Student: The target is a HEPN domain-containing protein from Deinococcus.

Target sequence: MTMAPHSLLSNVPPRMQVILEAVQELREAKDVLRRGNIIKGVQRYENAKRALYQAMGMLTEGNIIVTNALSDHPLREQFDAFLQAGSDFGGAYDAYKISGTDSRAALGLVKAEKKLISELDHLERCSN

Starting binder: VLDFDEIIFFASEFIRKYKNNVDPKDIKSVISDFLKDYGLDDDDLYDFLIEVFKQLIKKRKKKR

Here is the predicted structure of the unmutated complex.
Amino acid sequence: MTMAPHSLLSNVPPRMQVILEAVQELREAKDVLRRGNIIKGVQRYENAKRALYQAMGMLTEGNIIVTNALSDHPLREQFDAFLQAGSDFGGAYDAYKISGTDSRAALGLVKAEKKLISELDHLERCSN
Amino acid sequence: VLDFDEIIFFASEFIRKYKNNVDPKDIKSVISDFLKDYGLDDDDLYDFLIEVFKQLIKKRKKKR
Repeated sequence: MTMAPHSLLSNVPPRMQVILEAVQELREAKDVLRRGNIIKGVQRYENAKRALYQAMGMLTEGNIIVTNALSDHPLREQFDAFLQAGSDFGGAYDAYKISGTDSRAALGLVKAEKKLISELDHLERCSN
Repeated sequence: VLDFDEIIFFASEFIRKYKNNVDPKDIKSVISDFLKDYGLDDDDLYDFLIEVFKQLIKKRKKKR
């Protein structure tokens, strides 16, 4: 298979589009917080985090099939890292919901969120 | 020591928990209870939550 080096993000499937939009909302919510409107910024942040969780759940439910279809893709390793980060984020989100007010689980979720966004940024850089 | 992303996360949890149950005389005890529930001791987060609480009180005054 001969593919362009950036085909995964240049051909944005609907599931990826939802994920990209959720991450953009997280970034915009942080900007609102930095401007001092904490309540509005946090509401946007929570909505975007929930949307990201749902979108990653839908994508990772199909990731074995997608992963097999991408076995020869030049960005396969970067996409695999992104999918793993999404799975870890989903697991951390679920664990935090079960644990209640446990700071270890909360910090684990924040770490998983930051890792997922970092891997998405890396995938975008590699696909452009 | 918590970074900004971590402070934002705990601020969002604080708002979710207390947005409908805010009394100005309770500010220190509410924040202290929240931090204790999470096992946190971070001065920057405490100061941020003071500001969060003030904005929650201000928002509840929007209509009387």

Tutor: All structures and binding effects here are predictions, not measurements, and may be mistaken.

Student: What does F10Q/D37E do to the binder?

Tutor: It scores below the starting design, and the variant cannot be placed reliably on the target. Phe10, in the binder's first helix, originally rests against target Ala106 and Leu107, while Asp37, in its second helix, only grazes target Thr101. Losing the ring from a nonpolar patch is the likelier cause, but the two swaps are not tested separately.

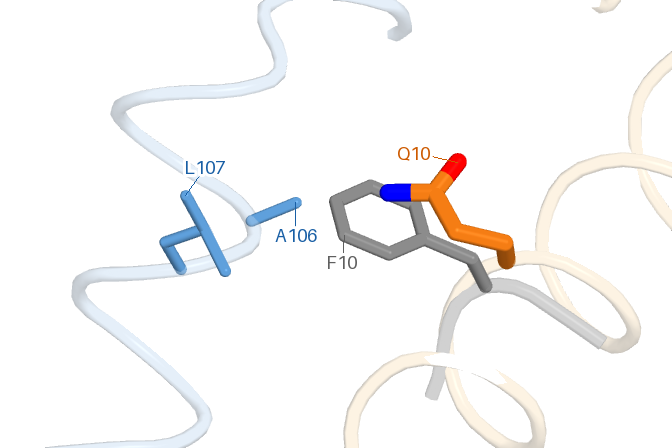
F10Q near target Ala106 and Leu107, with the old side chain in gray, the new one in orange and target residues in blue. Dashes in these pictures mark polar contacts in a single prediction; the discussion ignores those that don't recur across predictions.

Student: What about V52A, in the third helix?

Tutor: Predicted binding is stronger, so this becomes the running best. Alanine touches target Ile38 just as valine does, and binder Ser12 gains a contact with target Tyr45. The smaller side chain may let the binder settle more closely around Ile38.

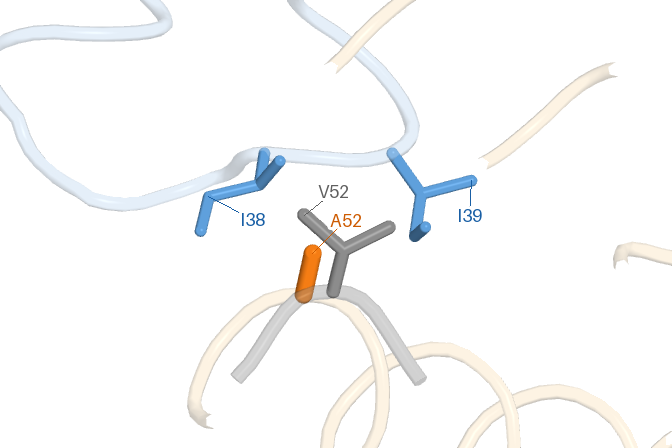
V52A beside target Ile38 and Ile39.

Student: And Q55V, further along that helix?

Tutor: It is predicted to destabilize the complex relative to the running best. Binder Gln55 hydrogen-bonds to the backbone of target Gly36 and Ile38 while lying against Ile38 and Ile39. Valine, shorter and without an amide, keeps only the nonpolar contact with Ile38. Contacts along the first helix also shift, but the missing hydrogen bonds are the simplest explanation.

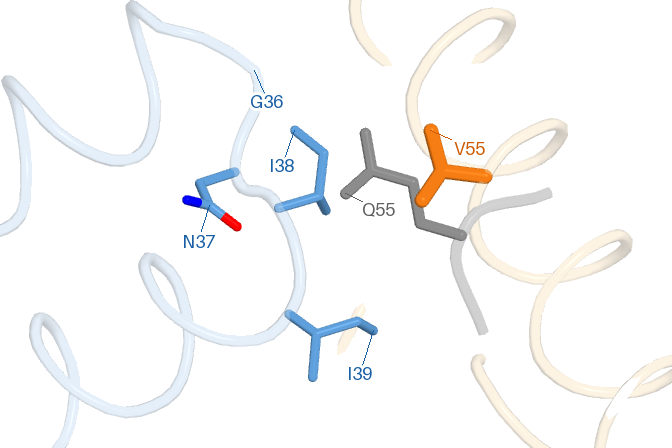
Q55V with target Gly36, Asn37, Ile38 and Ile39.

Student: How does I8F fare, in the first helix?

Tutor: It scores above the running best and takes its place. Binder Ile8 touches target Lys30, Leu33 and Tyr45; phenylalanine keeps Lys30 and Leu33 and trades Tyr45 for Arg34. A broad ring plausibly suits the leucine and the long carbon stems of lysine and arginine. Binder Glu13 also gains a salt bridge to target Lys49, although binder Phe4 loses its contacts and binder Arg16 loses a salt bridge to target Glu46.

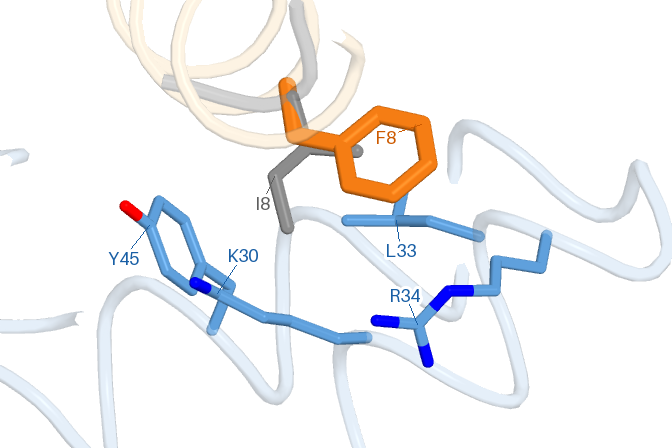
I8F among target Lys30, Leu33, Arg34 and Tyr45.

Student: What happens with S12K, one turn along?

Tutor: Predicted binding is far weaker, and no dependable arrangement of the complex emerges. Binder Ser12 sits against target Val42 and Tyr45 and hydrogen-bonds to Glu46. Lysine might seem a natural partner for that glutamate, but there is probably too little room for its long, charged side chain.

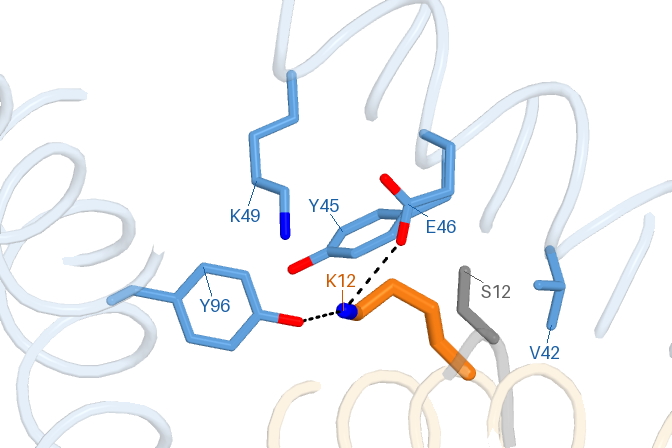
S12K with target Val42, Tyr45, Glu46, Lys49 and Tyr96.

Student: And F10D/Q55N together?

Tutor: The pair scores far below the running best, and its position on the target is uncertain. Aspartate puts a charge where binder Phe10 covers target Ala106 and Leu107. Asparagine keeps the amide of binder Gln55 but is one carbon shorter, so it may not reach the target backbone. Either swap, or both, could be responsible.

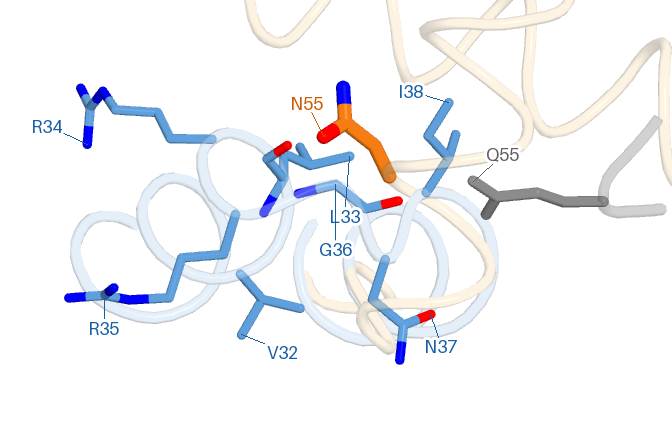
Q55N, with the variant laid onto the earlier design's pose, near target residues Val32 through Ile38.

Student: What comes of R16M/I31V?

Tutor: This is predicted to stabilize the complex, and both swaps carry forward in the new running best. In the first helix, Arg16 by now only brushes target Glu46, whereas methionine lies against it. Position 31, in the second helix, has no consistent target contact as isoleucine or valine. Methionine may fit the surface better, but an effect of Val31 on the binder's own fold cannot be excluded.

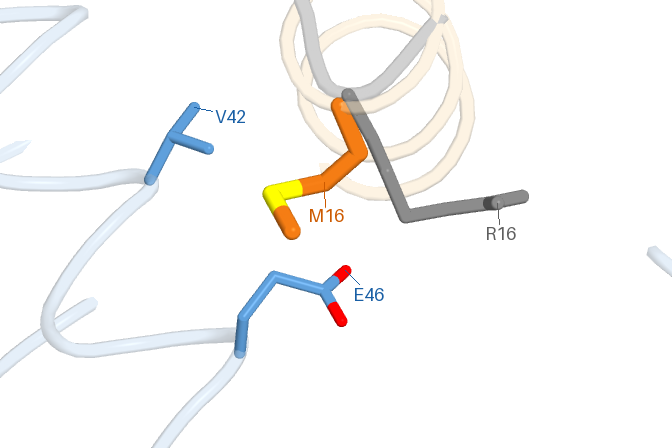
R16M near target Val42 and Glu46.

Student: Does K59Q, late in the third helix, make a difference?

Tutor: It scores about level with the running best, which keeps its lysine. Binder Lys59 leans on target Ile39, and glutamine only skims Ile39 and Gln43. Neither that contact nor the positive charge seems to matter much.

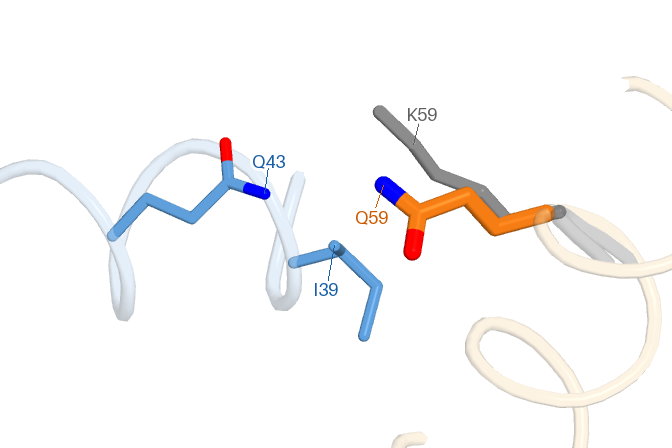
K59Q near target Ile39 and Gln43.

Student: How about Q55F?

Tutor: Predicted binding is much weaker. The ring touches target Ile39 but gives up glutamine's contact with Ile38 and its hydrogen bonds to the target backbone. Binder Ile15 also loses target Ile39, and binder Ala52 loses target Ile38, despite gains elsewhere. Like valine, phenylalanine cannot supply the hydrogen bonds, and its bulk may also push its neighbors away.

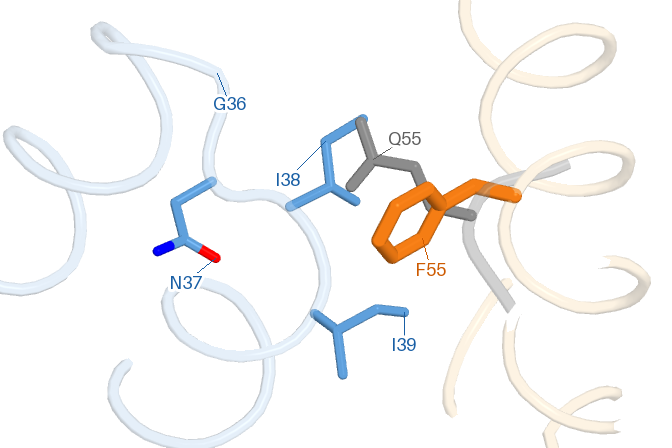
Q55F beside target Gly36, Asn37, Ile38 and Ile39.

Student: What does A11L do in the first helix?

Tutor: It scores below the running best. Binder Ala11 has only a faint contact with target Val42. Leucine reaches target Ile38, but binder Phe48 loses its own contact with that residue, and binder Phe8 loses target Lys30. The larger side chain seems to displace existing packing.

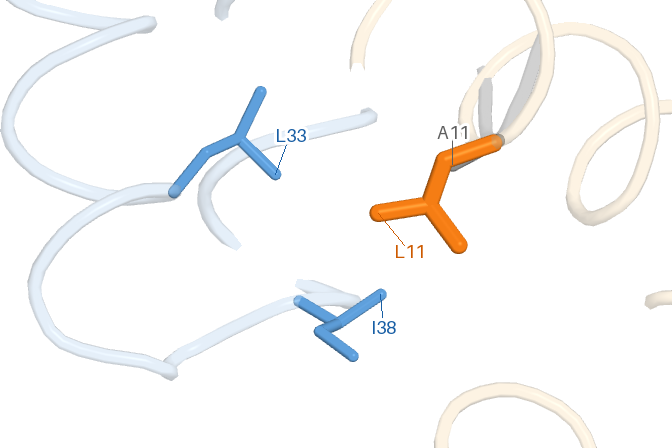
A11L near target Leu33 and Ile38.

Student: And F9L, in the same helix?

Tutor: That swap is predicted to destabilize the complex. Binder Phe9 nestles among target Tyr96, Ala106, Leu109 and Val110, and leucine reaches only Ala106 and Val110. The salt bridge from binder Glu13 to target Lys49 and the hydrogen bond from binder Tyr38 to target Tyr96 also disappear. The ring probably fills this site and steadies the polar contacts around it.

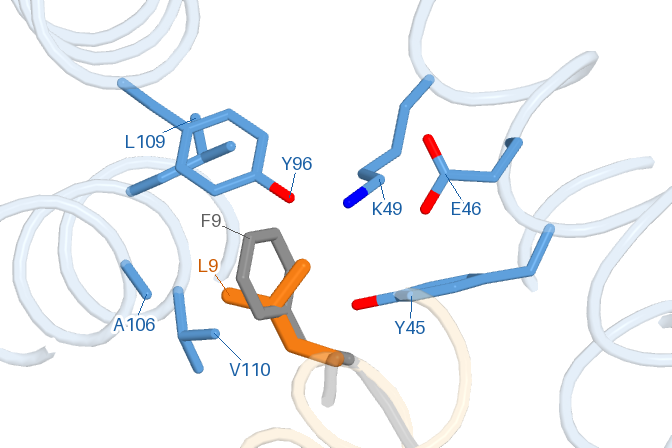
F9L with nearby target residues including Tyr96, Ala106, Leu109 and Val110.

Student: What is the effect of Y38S, in the second helix?

Tutor: Predicted binding is weaker. Binder Tyr38 hydrogen-bonds to target Tyr96, lies along Thr101 and Ser103, and makes a backbone hydrogen bond with Ser103. Serine keeps only the backbone bond, and the salt bridge from binder Glu13 to target Lys49 is lost. A hydroxyl alone is apparently not enough without the ring's reach and surface.

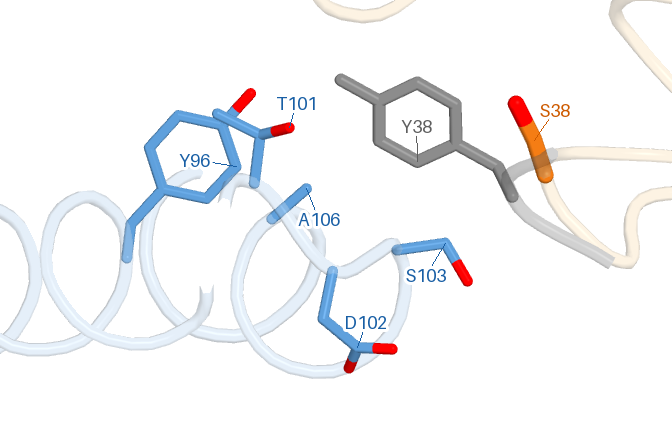
Y38S with target Tyr96, Thr101, Asp102, Ser103 and Ala106.

Student: How does A52Y compare?

Tutor: It scores below the running best. Tyrosine touches target Ile39 as well as Ile38, and binder Asp5 gains a salt bridge to target Arg34. However, binder Phe8, Ser12 and Ile15 lose contact with target Lys30, Val42 and Ile39, respectively. Since alanine also outscores valine here, extra bulk probably keeps the first helix from seating well.

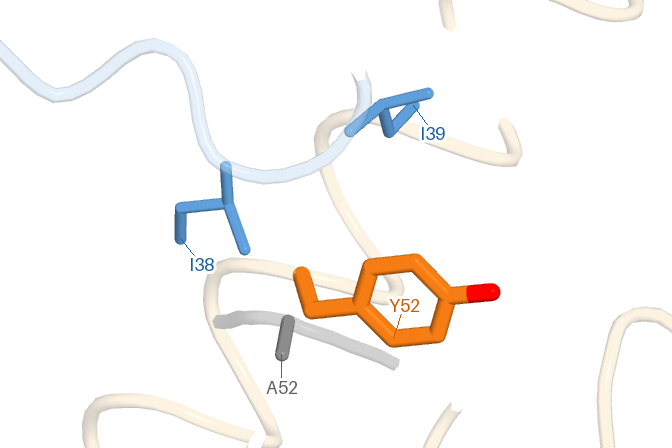
A52Y beside target Ile38 and Ile39.

Student: What about F8Y?

Tutor: Predicted binding is essentially unchanged, and the running best keeps Phe8. Tyrosine meets the same target residues, Lys30, Leu33 and Arg34. The ring appears to be what counts, with the hydroxyl tolerated but adding no clear benefit.

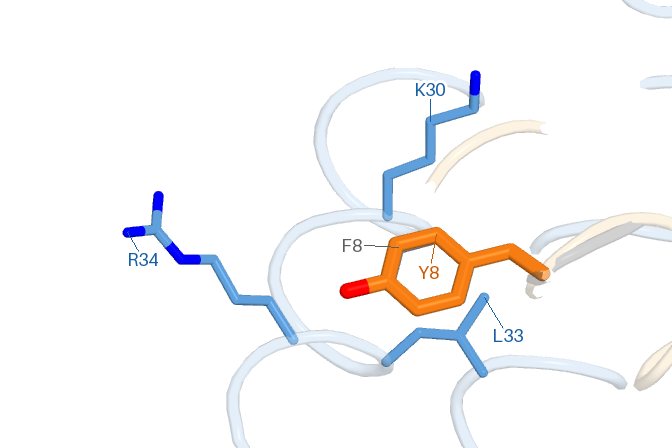
F8Y among target Lys30, Leu33 and Arg34.

Student: And E6K, near the start of the first helix?

Tutor: It is predicted to destabilize the complex. Binder Glu6 rests against target Leu107 and Val110, and lysine retains only Leu107. Glu6 has no salt bridge to lose, but the target carries lysines nearby, including Lys114, so reversing the charge may add repulsion to the loss of packing.

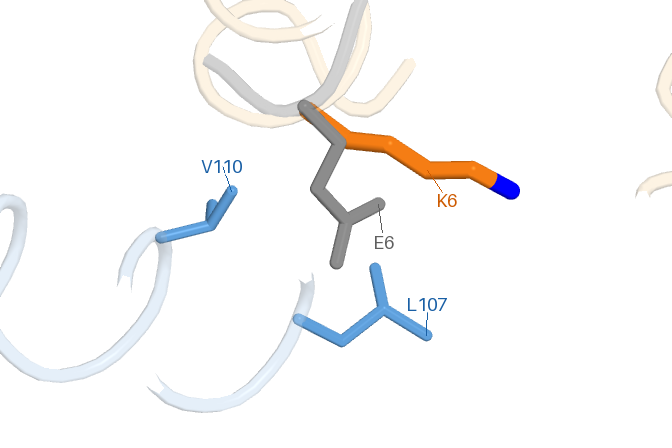
E6K beside target Leu107 and Val110.

Student: What does S12I give?

Tutor: It scores far below the running best. Isoleucine touches target Leu33, Val42, Tyr45 and Glu46, a wider area than serine covers, but it cannot hydrogen-bond to Glu46. Together with the lysine variant, this suggests a tight spot suited to a small polar residue. Touching more of the target need not mean fitting it better.

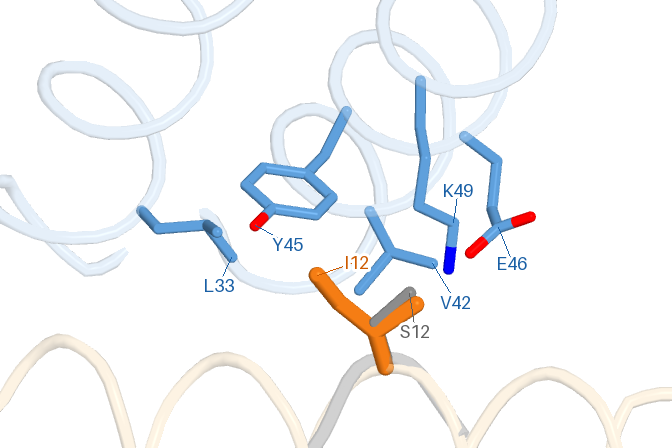
S12I with target Leu33, Val42, Tyr45, Glu46 and Lys49.

Student: And A11V/L56Y?

Tutor: Predicted binding is weaker. Binder position 11 exchanges a light touch on target Val42 for one on Ile38, while Tyr56, in the third helix, meets target Ile39 as leucine does. Binder Phe8, Ile15 and Phe48 lose target Lys30, Ile39 and Ile38, respectively. The pattern resembles A11L and suggests crowding, though neither swap can be singled out.

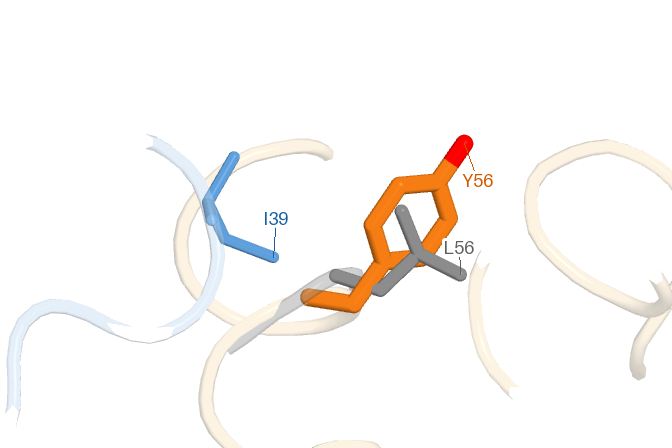
L56Y beside target Ile39.

Student: Which design comes out best overall?

Tutor: The one carrying I8F/R16M/I31V/V52A. It scores far above the starting design, and its interface is predicted with confidence.

Final binder: VLDFDEIFFFASEFIMKYKNNVDPKDIKSVVSDFLKDYGLDDDDLYDFLIEAFKQLIKKRKKKR

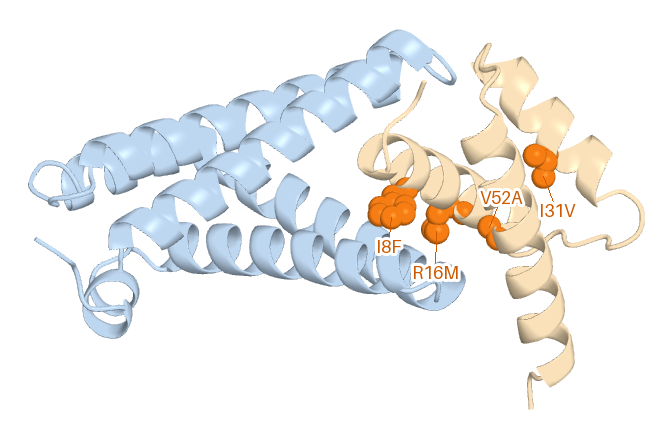
The whole final complex, with the target in pale blue, the binder in pale orange and the side chains that differ from the start as orange spheres.

Student: So what does this target want from a binder?

Tutor: The predictions favor aromatic rings along the binder's first helix: phenylalanine or tyrosine at 8 against target Lys30, Leu33 and Arg34, and phenylalanine at 9 among target Tyr96, Ala106, Leu109 and Val110. Phe10 over target Ala106 and Leu107 also looks worth keeping, though it is only changed in paired swaps.

They also favor polar groups with the right reach: binder Ser12 to target Glu46, binder Tyr38 to target Tyr96, and binder Gln55 to the backbone of target Gly36 and Ile38. In the final model, binder Asp3, Asp5 and Glu13 pair with target Lys114, Lys30 and Lys49, although none is varied.

Around target Ile38, Ile39 and Val42, alanine is preferred at binder positions 11 and 52, beside the nonpolar contacts of binder Ile15, Phe48 and Leu56. Met16 is favored only in combination with Val31, and position 59 accepts lysine or glutamine.

The predictions argue against bulk at binder positions 11, 12 and 52, smaller side chains at 9 and 38, lysine at 6, and nonpolar replacements for Gln55.